Computed Mutations of a Minibinder against Deoxyribose-Phosphate Aldolase

The target is a bacterial deoxyribose-phosphate aldolase, with the sequence MCGRFPWRNSSIDVKVYETVQAIKDGAQEIDMVINIGKAMQKDWAYLKEEIKALADACHERGASLKVIFETDYITEEASIVKLCQICTEVEADYVKTSTGFGFVKGDDGRFSYEGATDQVLKLMKASVGPNVKIKASGGIRSLKRLLEVKEIGCHRAGATATIDMLEEAMAQLAD

The binder is a minibinder of 65 residues, which starts from the sequence MPESKSFTFNFPGPKKNGKPEEDFEVTLRFVHPDGRPLTEEELEKARQYAEEFAELVRKELAAKQ

Predicted structure:
Amino acid sequence: MCGRFPWRNSSIDVKVYETVQAIKDGAQEIDMVINIGKAMQKDWAYLKEEIKALADACHERGASLKVIFETDYITEEASIVKLCQICTEVEADYVKTSTGFGFVKGDDGRFSYEGATDQVLKLMKASVGPNVKIKASGGIRSLKRLLEVKEIGCHRAGATATIDMLEEAMAQLAD
Amino acid sequence: MPESKSFTFNFPGPKKNGKPEEDFEVTLRFVHPDGRPLTEEELEKARQYAEEFAELVRKELAAKQ
């Protein structure tokens, strides 16, 4: 069972408390979103403390930690590299590009969300140590794209589909 | 009735230097955009899609080996 923190700006103590509670409730993997404000300030000491605290809380209790960078906000390559290095140092289990939640209505009135790009995924693959795995999330809407992210070296991939479009999606699978 | 449904599939990774690499894991999640609960019919359609998608992935990975 996966546990998840929706609040990216919560204090470290709040995130630890929620992590422990989710594990008590049966979660085996914990998703955390980094503190985006601290990341934009390049406060790497804070981010290392935050991620380490959650990694330690997870590992003490037999759970794994997945750290979500929110790469739609954290776009500087140097910052992504630094986050990957931090996650490697503190032994996080996974790094992930985005939360992968739902579709958002774009400027053209269509539902969409931004996902992992080849550039970001390749950068993350080059930047993590050998024991940190990568989950590609968002923008994976076809078998071709799924195989592309696998070839980059991602270990997990997630895709969200809407029920309203399921019959069309099934027809596209046959192609 | 749940507001979302996820299906997780594991596909064998290629061997490297004679050692098995970790599986490639795929999770498909189905929702309504407005968050309303899924019906039983919708859950069954989602299951069918997920199983067909997983079978296509298996076939494609087998063809590359």

No binding experiment stands behind this text: the structures, and every effect on binding, are a model's predictions.

The first design carries R29L/Q48Y/Y49F/V57W. This variant shows poorer predicted binding, and the baseline stays as it was. In the baseline, binder Arg29 lies on a strand, where its side chain rests on target Phe101 and its backbone hydrogen bonds with target Ala159 and Ala161. The other three positions lie on the binder's long helix. Gln48 contacts target Met170, Val57 contacts target Leu143, and Tyr49 covers target Leu166, Ala169, Met170 and Leu173. The model does not place the mutated binder reliably, so the new contacts cannot be read, and nothing shows which of the four changes is at fault.

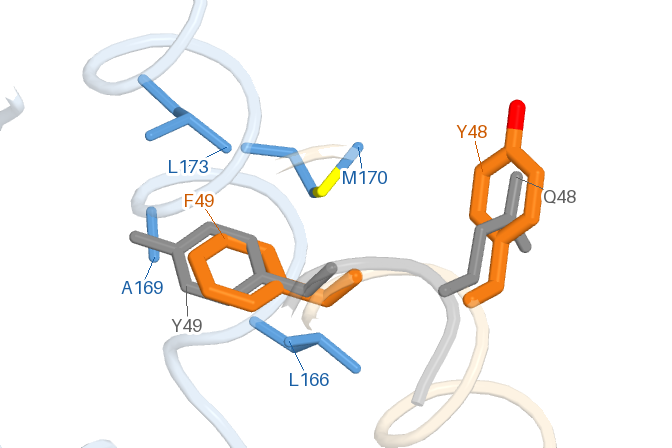
Close-up of Y49F and Q48Y, with the old side chains in gray, the new ones in orange and target residues Leu166, Ala169, Met170 and Leu173 in blue. Throughout, dashed lines are the polar contacts of just the one model drawn; the text counts only contacts that most of the models share.

The next design combines E25R/R29S/R36L/L56A. Relative to the baseline, it is predicted not to alter the association with the target, and it is not carried forward. On the strand, binder Glu25 forms a salt bridge with target Arg156. Arg25 instead faces that like charge but pairs with target Glu29. Ser29 gives up target Phe101 and rests on target Thr160, while Leu36, in a loop, loses a marginal contact with target Asp164. On the helix, Ala56 only grazes target Leu143 and Leu173, where Leu56 had packed against Leu173. The backbone hydrogen bonds of binder residues 25 and 29 all persist, which may help the strand to tolerate these exchanges.

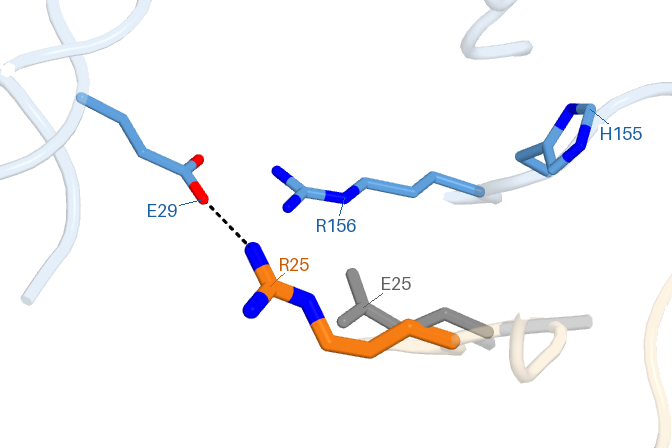
Close-up of E25R, with target residues Glu29, His155 and Arg156.

F30Y/L56Y follows, with one mutation on the strand and one on the helix. According to the predictions, the pair appears to compromise binding, so the baseline is kept. Binder Phe30 sits against target Ala161, Ile163 and Leu166, and Tyr30 touches the same three residues. Tyr56 keeps target Leu173 and adds Leu143, although binder Glu60 loses its contact with target Leu147. The contacts explain little of the decline. One possibility is that the added hydroxyl of Tyr30 is poorly suited to such nonpolar neighbors, but the two mutations are not separated.

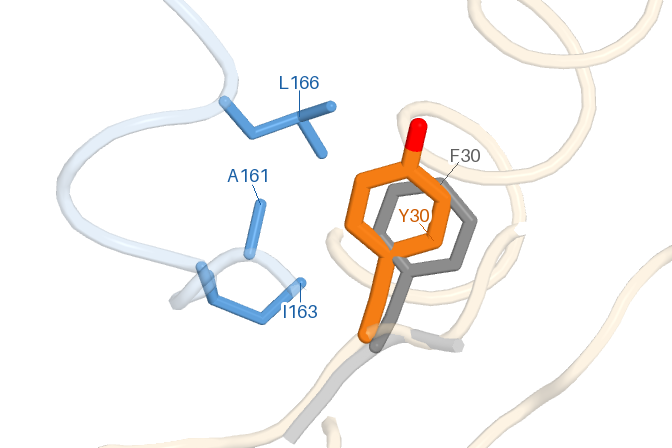
Close-up of F30Y, with target residues Ala161, Ile163 and Leu166.

The F30W/R36K variant shows unchanged predicted binding, and the baseline remains in place. Binder Trp30 rests on target Ala161, Ile163 and Leu166, just as Phe30 does. In the loop, Lys36 has no lasting contact with the target, but Arg36 had only a marginal one with target Asp164. Binder Val31 gains a contact with target Thr162. A plausible reading is that tryptophan, being large and aromatic, can stand in for phenylalanine on this nonpolar patch.

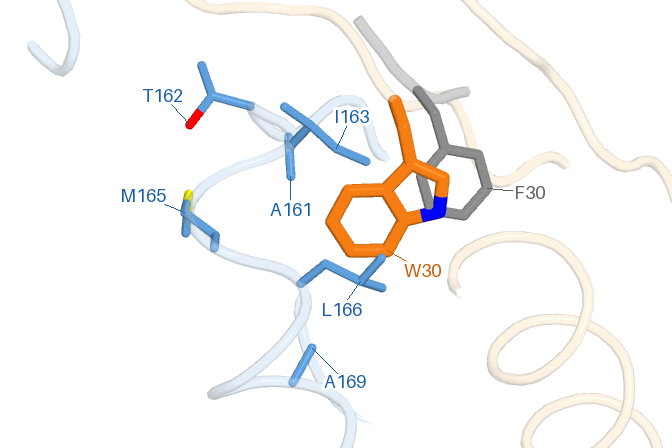
Close-up of F30W, with target residues Ala161, Thr162, Ile163, Met165, Leu166 and Ala169.

Relative to the baseline, F24L/A46L is predicted to weaken the association with the target, and by a large margin; it is set aside. Binder Phe24, at the start of the strand, has one of the broadest footprints in the interface, covering target Leu146, Lys150, Cys154, His155, Arg156 and Ala157. Ala46, on the helix, merely brushes target Ile163 and Leu166. The mutated complex has no dependable predicted pose. Leucine lacks the aromatic ring of phenylalanine and may fill the site at position 24 less well, but the larger side chain at position 46 could equally be responsible.

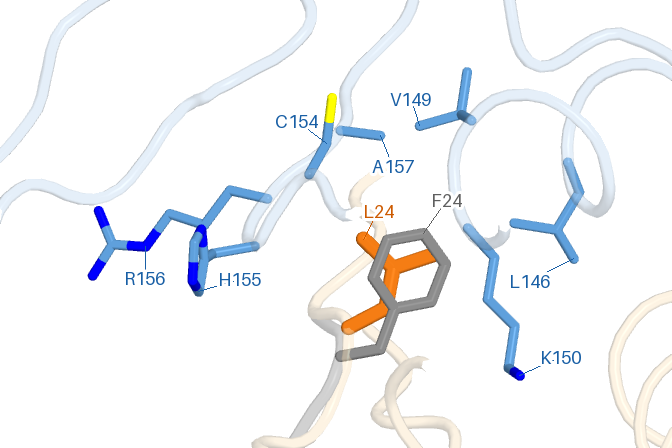
Close-up of F24L, with target residues Leu146, Val149, Lys150, Cys154, His155, Arg156 and Ala157.

F24L returns in the next design, now paired with Y49I on the helix. According to the predictions, F24L/Y49I appears to compromise binding, and the baseline is retained. Both baseline residues are aromatic and make several contacts: Phe24 with the target segment from Cys154 to Ala157 and with Leu146 and Lys150, and Tyr49 with target Leu166, Ala169, Met170 and Leu173. Again the model settles on no trustworthy pose. Losing two aromatic rings at once may cost too much contact, although the share of each is unknown.

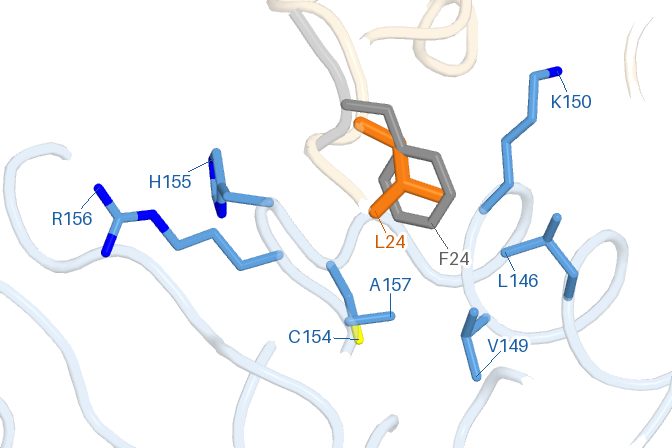
Close-up of F24L, here made together with Y49I, with target residues Leu146, Val149, Lys150, Cys154, His155, Arg156 and Ala157.

The E25R/K45E variant reverses two charges, and it shows unchanged predicted binding; the baseline stands. Binder Arg25 again exchanges the salt bridge with target Arg156 for one with target Glu29, while its backbone hydrogen bonds with target His155 and Ala157 remain. On the helix, Lys45 forms a salt bridge with target Glu167, whereas Glu45 places a like charge near it. Elsewhere, binder Glu22 gains a hydrogen bond to target Tyr94, Val31 a contact with target Thr162, and Pro33 one with target Asp164. These gains may offset the lost charge pairs.

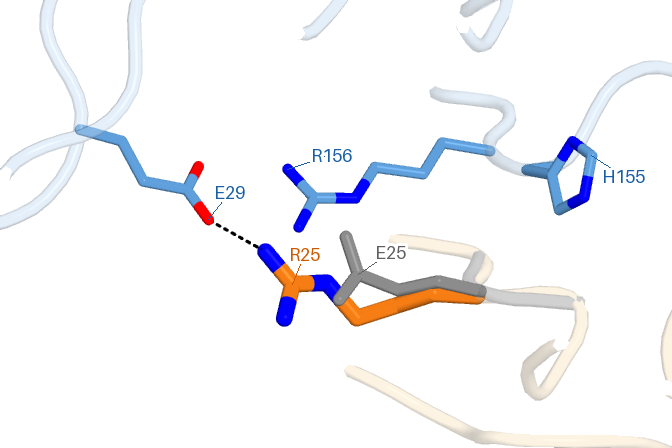
Close-up of E25R, here made together with K45E, with target residues Glu29, His155 and Arg156.

Relative to the baseline, H32N/P33A is predicted to strengthen the association with the target, and it becomes the new baseline. Both positions lie in the loop that follows the strand. Binder Asn32 packs against target Ile163 as His32 did, while Ala33 only skims target Thr162, where Pro33 had made a fuller contact. Binder Gln48 also loses target Met170. The contacts therefore do not account for the improvement, and the two mutations are not separated. Asn32 and Ala33 are present in every design from here on unless mutated again.

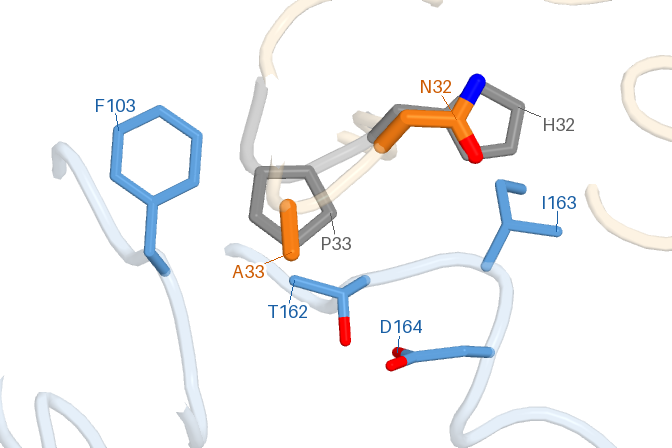
Close-up of H32N and P33A, with target residues Phe103, Thr162, Ile163 and Asp164.

On this new baseline, R29I/F30Y/K45V/L61W is tried. According to the predictions, it appears to compromise binding, and it is discarded. At all four positions the new residue reaches the same target residues as the old: Ile29 rests on Thr160, Tyr30 on Ala161 and Leu166, Val45 barely meets Leu166, and Trp61 lies on Leu147 and Lys150. The losses are elsewhere, as binder Asn32 leaves target Ile163 and binder Tyr49 leaves target Ala169 and Leu173. The poorer result may reflect this looser fit around Tyr49, but no single mutation can be blamed.

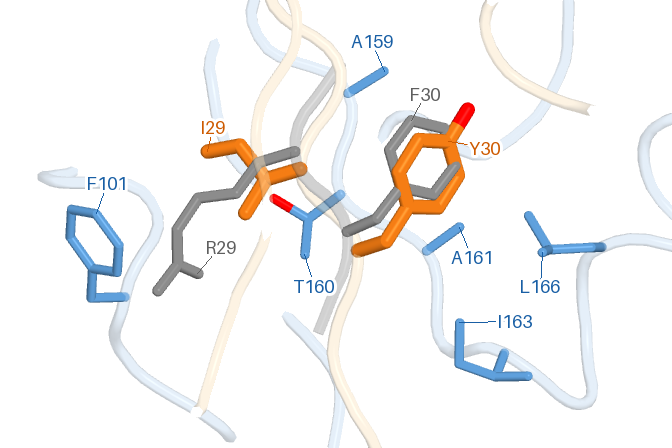
Close-up of R29I and F30Y, with target residues Phe101, Ala159, Thr160, Ala161, Ile163 and Leu166.

The F24M/Y49N variant shows poorer predicted binding, and the baseline does not change. Binder Met24 keeps target Leu146, Lys150 and His155 but loses Cys154, Arg156 and Ala157. Asn49 hydrogen bonds to target Glu167 and still touches Met170, but it no longer reaches Leu166, Ala169 or Leu173. Some strand contacts also change, including the loss of a backbone hydrogen bond between binder Val31 and target Ile163. A small polar asparagine is probably a poor replacement for tyrosine on a mostly nonpolar surface, though F24M may contribute as well.

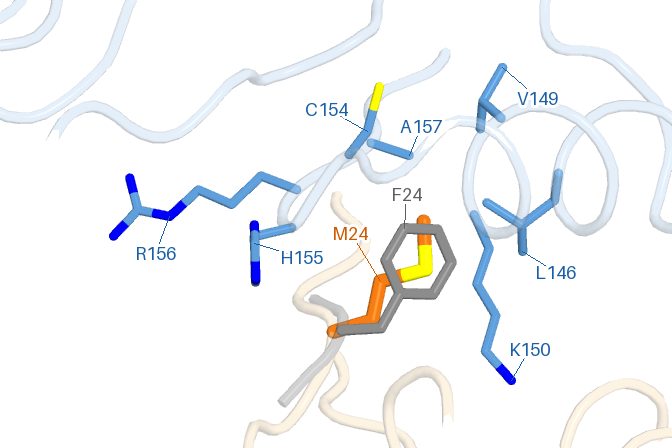
Close-up of F24M, with target residues Leu146, Val149, Lys150, Cys154, His155, Arg156 and Ala157.

Relative to the baseline, V26L/R29L/A33R/F53A is predicted not to alter the association with the target, so none of it is carried forward. On the strand, binder Leu26 keeps target Leu146 and adds Ala157, while Leu29 retains both its backbone hydrogen bonds and its contact with target Thr160. In the loop, Arg33 forms a salt bridge with target Asp164. On the helix, Ala53 is left with only slight contacts to target Met170 and Leu173, where Phe53 had covered Leu143, Leu146 and Leu173. The gains at positions 26 and 33 may compensate for the smaller side chain at position 53.

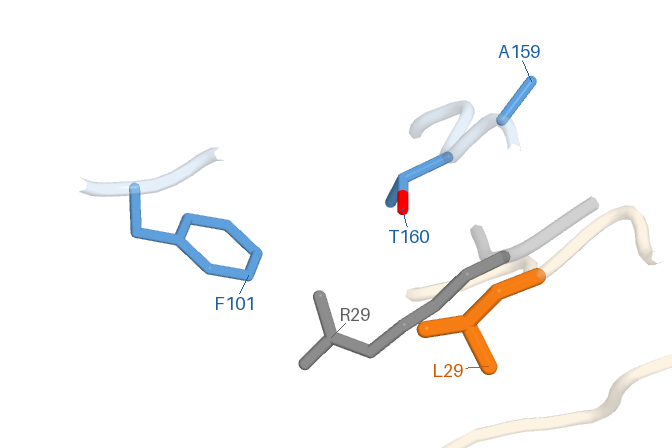
Close-up of R29L, with target residues Phe101, Ala159 and Thr160.

V26S/F30R places polar chemistry at two strand positions. According to the predictions, it appears to compromise binding severely, and the baseline is kept. Binder Val26 packs against target Leu146, and Phe30 against target Ala161 and Leu166. With serine and arginine in their places, no reliable pose emerges. A likely reason is that a small polar residue and a charged one are ill matched to these nonpolar neighbors, although the effects of the two cannot be told apart.

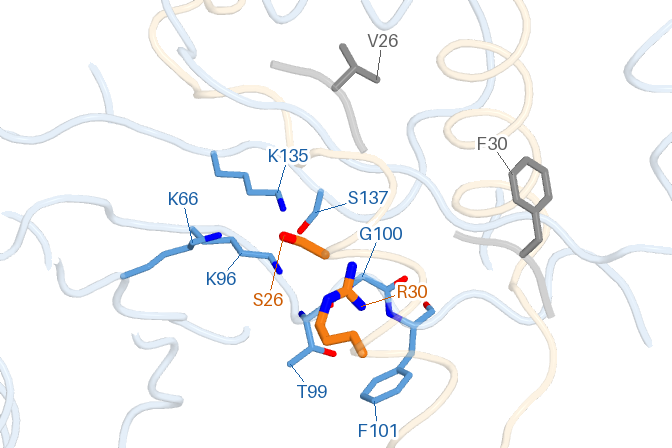
Close-up of F30R and V26S, with the variant laid onto the earlier design's pose and target residues Lys66, Lys96, Thr99, Gly100, Phe101, Lys135 and Ser137 drawn.

The F24L/F53K variant shows much poorer predicted binding and is not retained. This time a pose is available. Binder Leu24 keeps target Leu146, His155 and Arg156 but loses Lys150, Cys154 and Ala157. The side chain of Lys53 hydrogen bonds to the backbone of target Arg141, and the contacts of Phe53 with target Leu143, Leu146 and Leu173 disappear. Binder Asn32 and Leu61 also lose contacts, with target Ile163 and Lys150 respectively. Putting a charged lysine where three leucines had been covered is a plausible cause, alongside the smaller footprint at position 24.

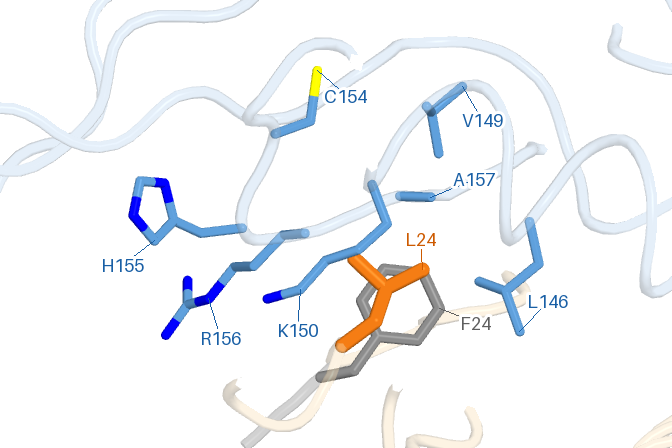
Close-up of F24L, here made together with F53K, with target residues Leu146, Val149, Lys150, Cys154, His155, Arg156 and Ala157.

Relative to the baseline, L28F/F53M is predicted to strengthen the association with the target, and it is adopted as the new baseline. On the strand, binder Leu28 barely meets target Ala159, whereas Phe28 packs against both Ala159 and Leu146. On the helix, Met53 keeps target Leu143, Leu146 and Leu173 and adds Ser142. Binder Glu22 gains packing on target Lys133, while Phe24 gives up Leu146. The improvement may come from the greater nonpolar contact at both positions, but the design does not show how much each contributes.

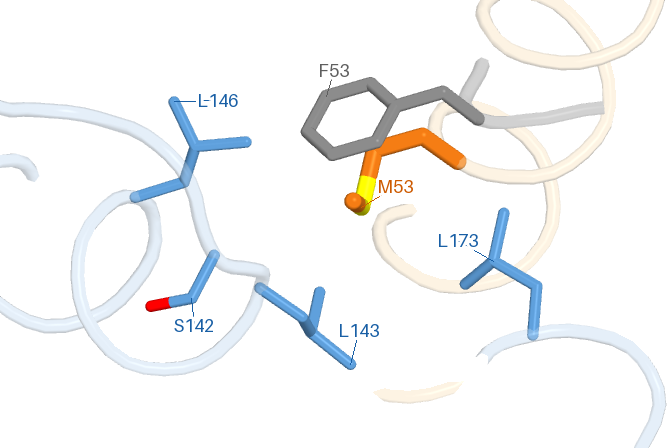
Close-up of F53M, with target residues Ser142, Leu143, Leu146 and Leu173.

With Phe28 now in the baseline, F28M/F30M replaces two neighboring aromatic residues on the strand. According to the predictions, it appears to compromise binding by a large margin, and the baseline stays. Binder Met28 loses target Leu146 and only grazes Ala159, and Met30 loses target Leu166 and only grazes Ala161. Methionine is nonpolar but has no ring, so aromatic bulk may be what these positions need. Because both rings are removed together, neither loss can be weighed alone.

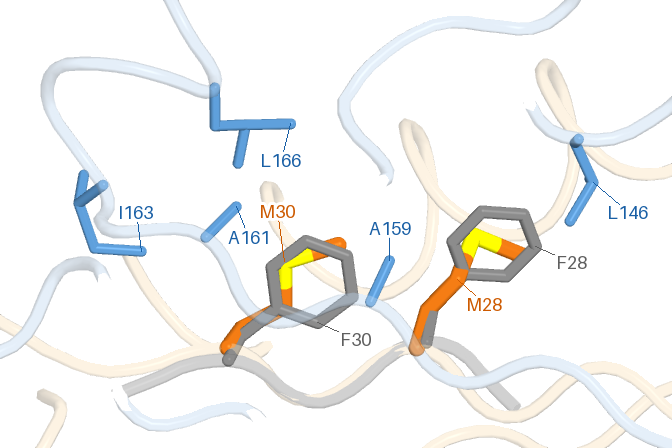
Close-up of F30M and F28M, with target residues Leu146, Ala159, Ala161, Ile163 and Leu166.

The Y49H/L56Q variant, with both mutations on the helix, shows poorer predicted binding and is dropped. Binder His49 keeps only target Leu166 and loses Ala169, Met170 and Leu173. Gln56 still packs against target Leu143, as Leu56 does. Nearby, binder Phe30 loses target Leu166 and Met53 loses target Leu146. The smaller ring of histidine probably covers less of this surface than tyrosine does, but L56Q may also play a part.

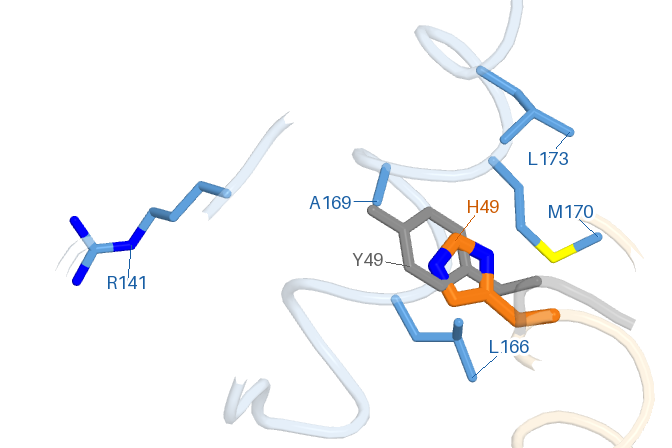
Close-up of Y49H, with target residues Arg141, Leu166, Ala169, Met170 and Leu173.

Relative to the baseline, R29Q/A33K is predicted not to alter the association with the target, and the baseline is unchanged. Binder Gln29 keeps its backbone hydrogen bonds with target Ala159 and Ala161 and its contact with Thr160, to which it adds a hydrogen bond. Lys33 packs more fully against target Thr162 than Ala33 does. Binder Glu22, meanwhile, exchanges its salt bridge and packing with target Lys133 for a hydrogen bond to target His155. These modest gains and losses may simply cancel.

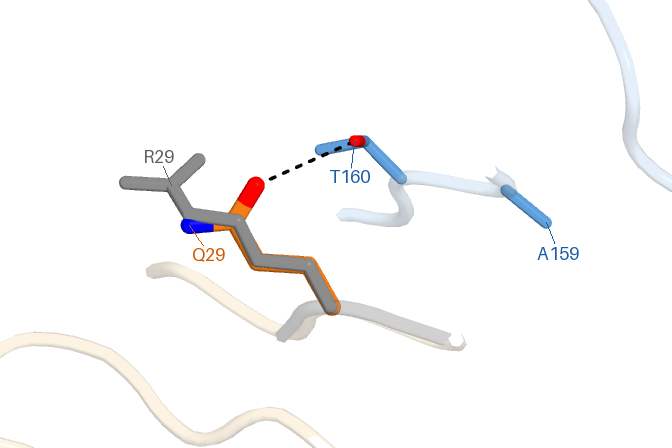
Close-up of R29Q, with target residues Ala159 and Thr160.

The next design is E22P/E42D/Q48R/V57L. According to the predictions, it appears to boost binding, and all four mutations enter the baseline. In the loop before the strand, binder Pro22 gives up the salt bridge with target Lys133 and packs against target His155. On the helix, Asp42 keeps both the negative charge and the contact with target Ile163, Arg48 only brushes target Met170, and Leu57 adds target Leu147 to the Leu143 contact made by Val57. The longer leucine at position 57 may contribute through this added nonpolar contact, but the four effects are not separated.

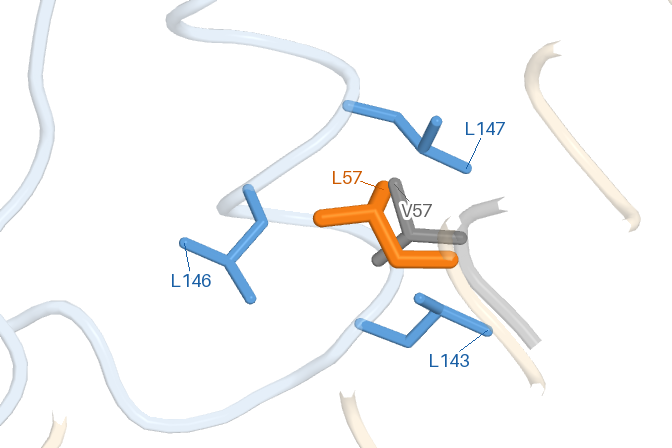
Close-up of V57L, with target residues Leu143, Leu146 and Leu147.

The K45R/Y49I/M53S/E60L variant, mutated only on the helix, shows poorer predicted binding and is rejected. Binder Arg45 strengthens the charge pairing, with salt bridges to both target Asp164 and Glu167, and Leu60 still packs against target Leu147. Ile49, however, reaches only target Leu166 and Glu167, and Ser53 barely meets target Leu143, Leu166 and Met170. The nonpolar contact lost at positions 49 and 53 probably outweighs the added charge pairing, although the four mutations are tested only together.

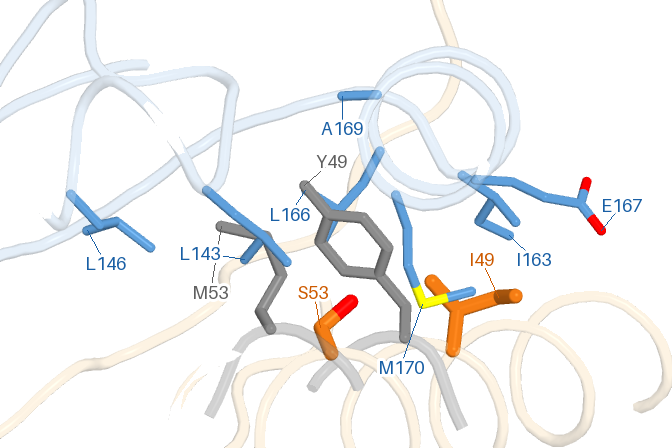
Close-up of Y49I and M53S, with target residues Leu143, Leu146, Ile163, Leu166, Glu167, Ala169 and Met170.

The best design overall is therefore the one that introduced E22P/E42D/Q48R/V57L on top of H32N/P33A and L28F/F53M. Its binding is predicted to be far better than that of the starting design, and its sequence is MPESKSFTFNFPGPKKNGKPEPDFEVTFRFVNADGRPLTEEDLEKARRYAEEMAELLRKELAAKQ

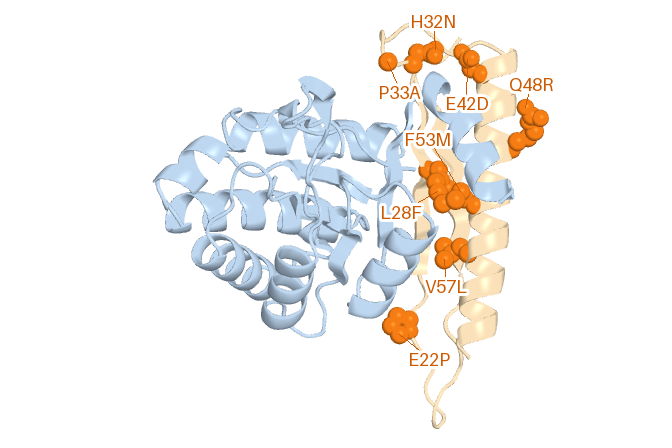
The whole final complex, with the target in pale blue, the binder in pale orange and the side chains that differ from the start as orange spheres.

Taken together, the predictions favor a binder that lays one strand along target residues 155 to 163 and packs one helix against the target's nonpolar helical surface. On the strand, position 24 favors phenylalanine: every design with leucine or methionine there is predicted to be worse, though always alongside a second mutation. Position 30 favors a large aromatic residue without a hydroxyl. Phenylalanine and tryptophan serve, while designs with tyrosine, methionine or arginine fall behind. Phenylalanine at position 28 accompanies an improvement, and position 26 accepts valine or leucine but is doubtful with serine.

On the helix, position 49 favors tyrosine, since designs with phenylalanine, isoleucine, asparagine or histidine are all predicted to be worse, again in combination. Position 53 favors a sizable nonpolar side chain such as methionine. Lysine and serine appear in poorer designs, although alanine is tolerated in one combination. Leucine at position 57 suits target Leu143 and Leu147, whereas tryptophan appears in a poorer design.

Other positions are more permissive. Position 25 tolerates either charge, and position 29 tolerates serine or glutamine, with mixed results for leucine, perhaps because backbone hydrogen bonds hold the strand at both places. Changing the charged residue at position 45 brings no predicted gain, even when arginine adds a salt bridge. What the predictions advise against is trimming the aromatic residues at positions 24, 30 and 49, or placing polar or charged side chains against the target's leucines and alanines in the hope that a new hydrogen bond will repay the loss.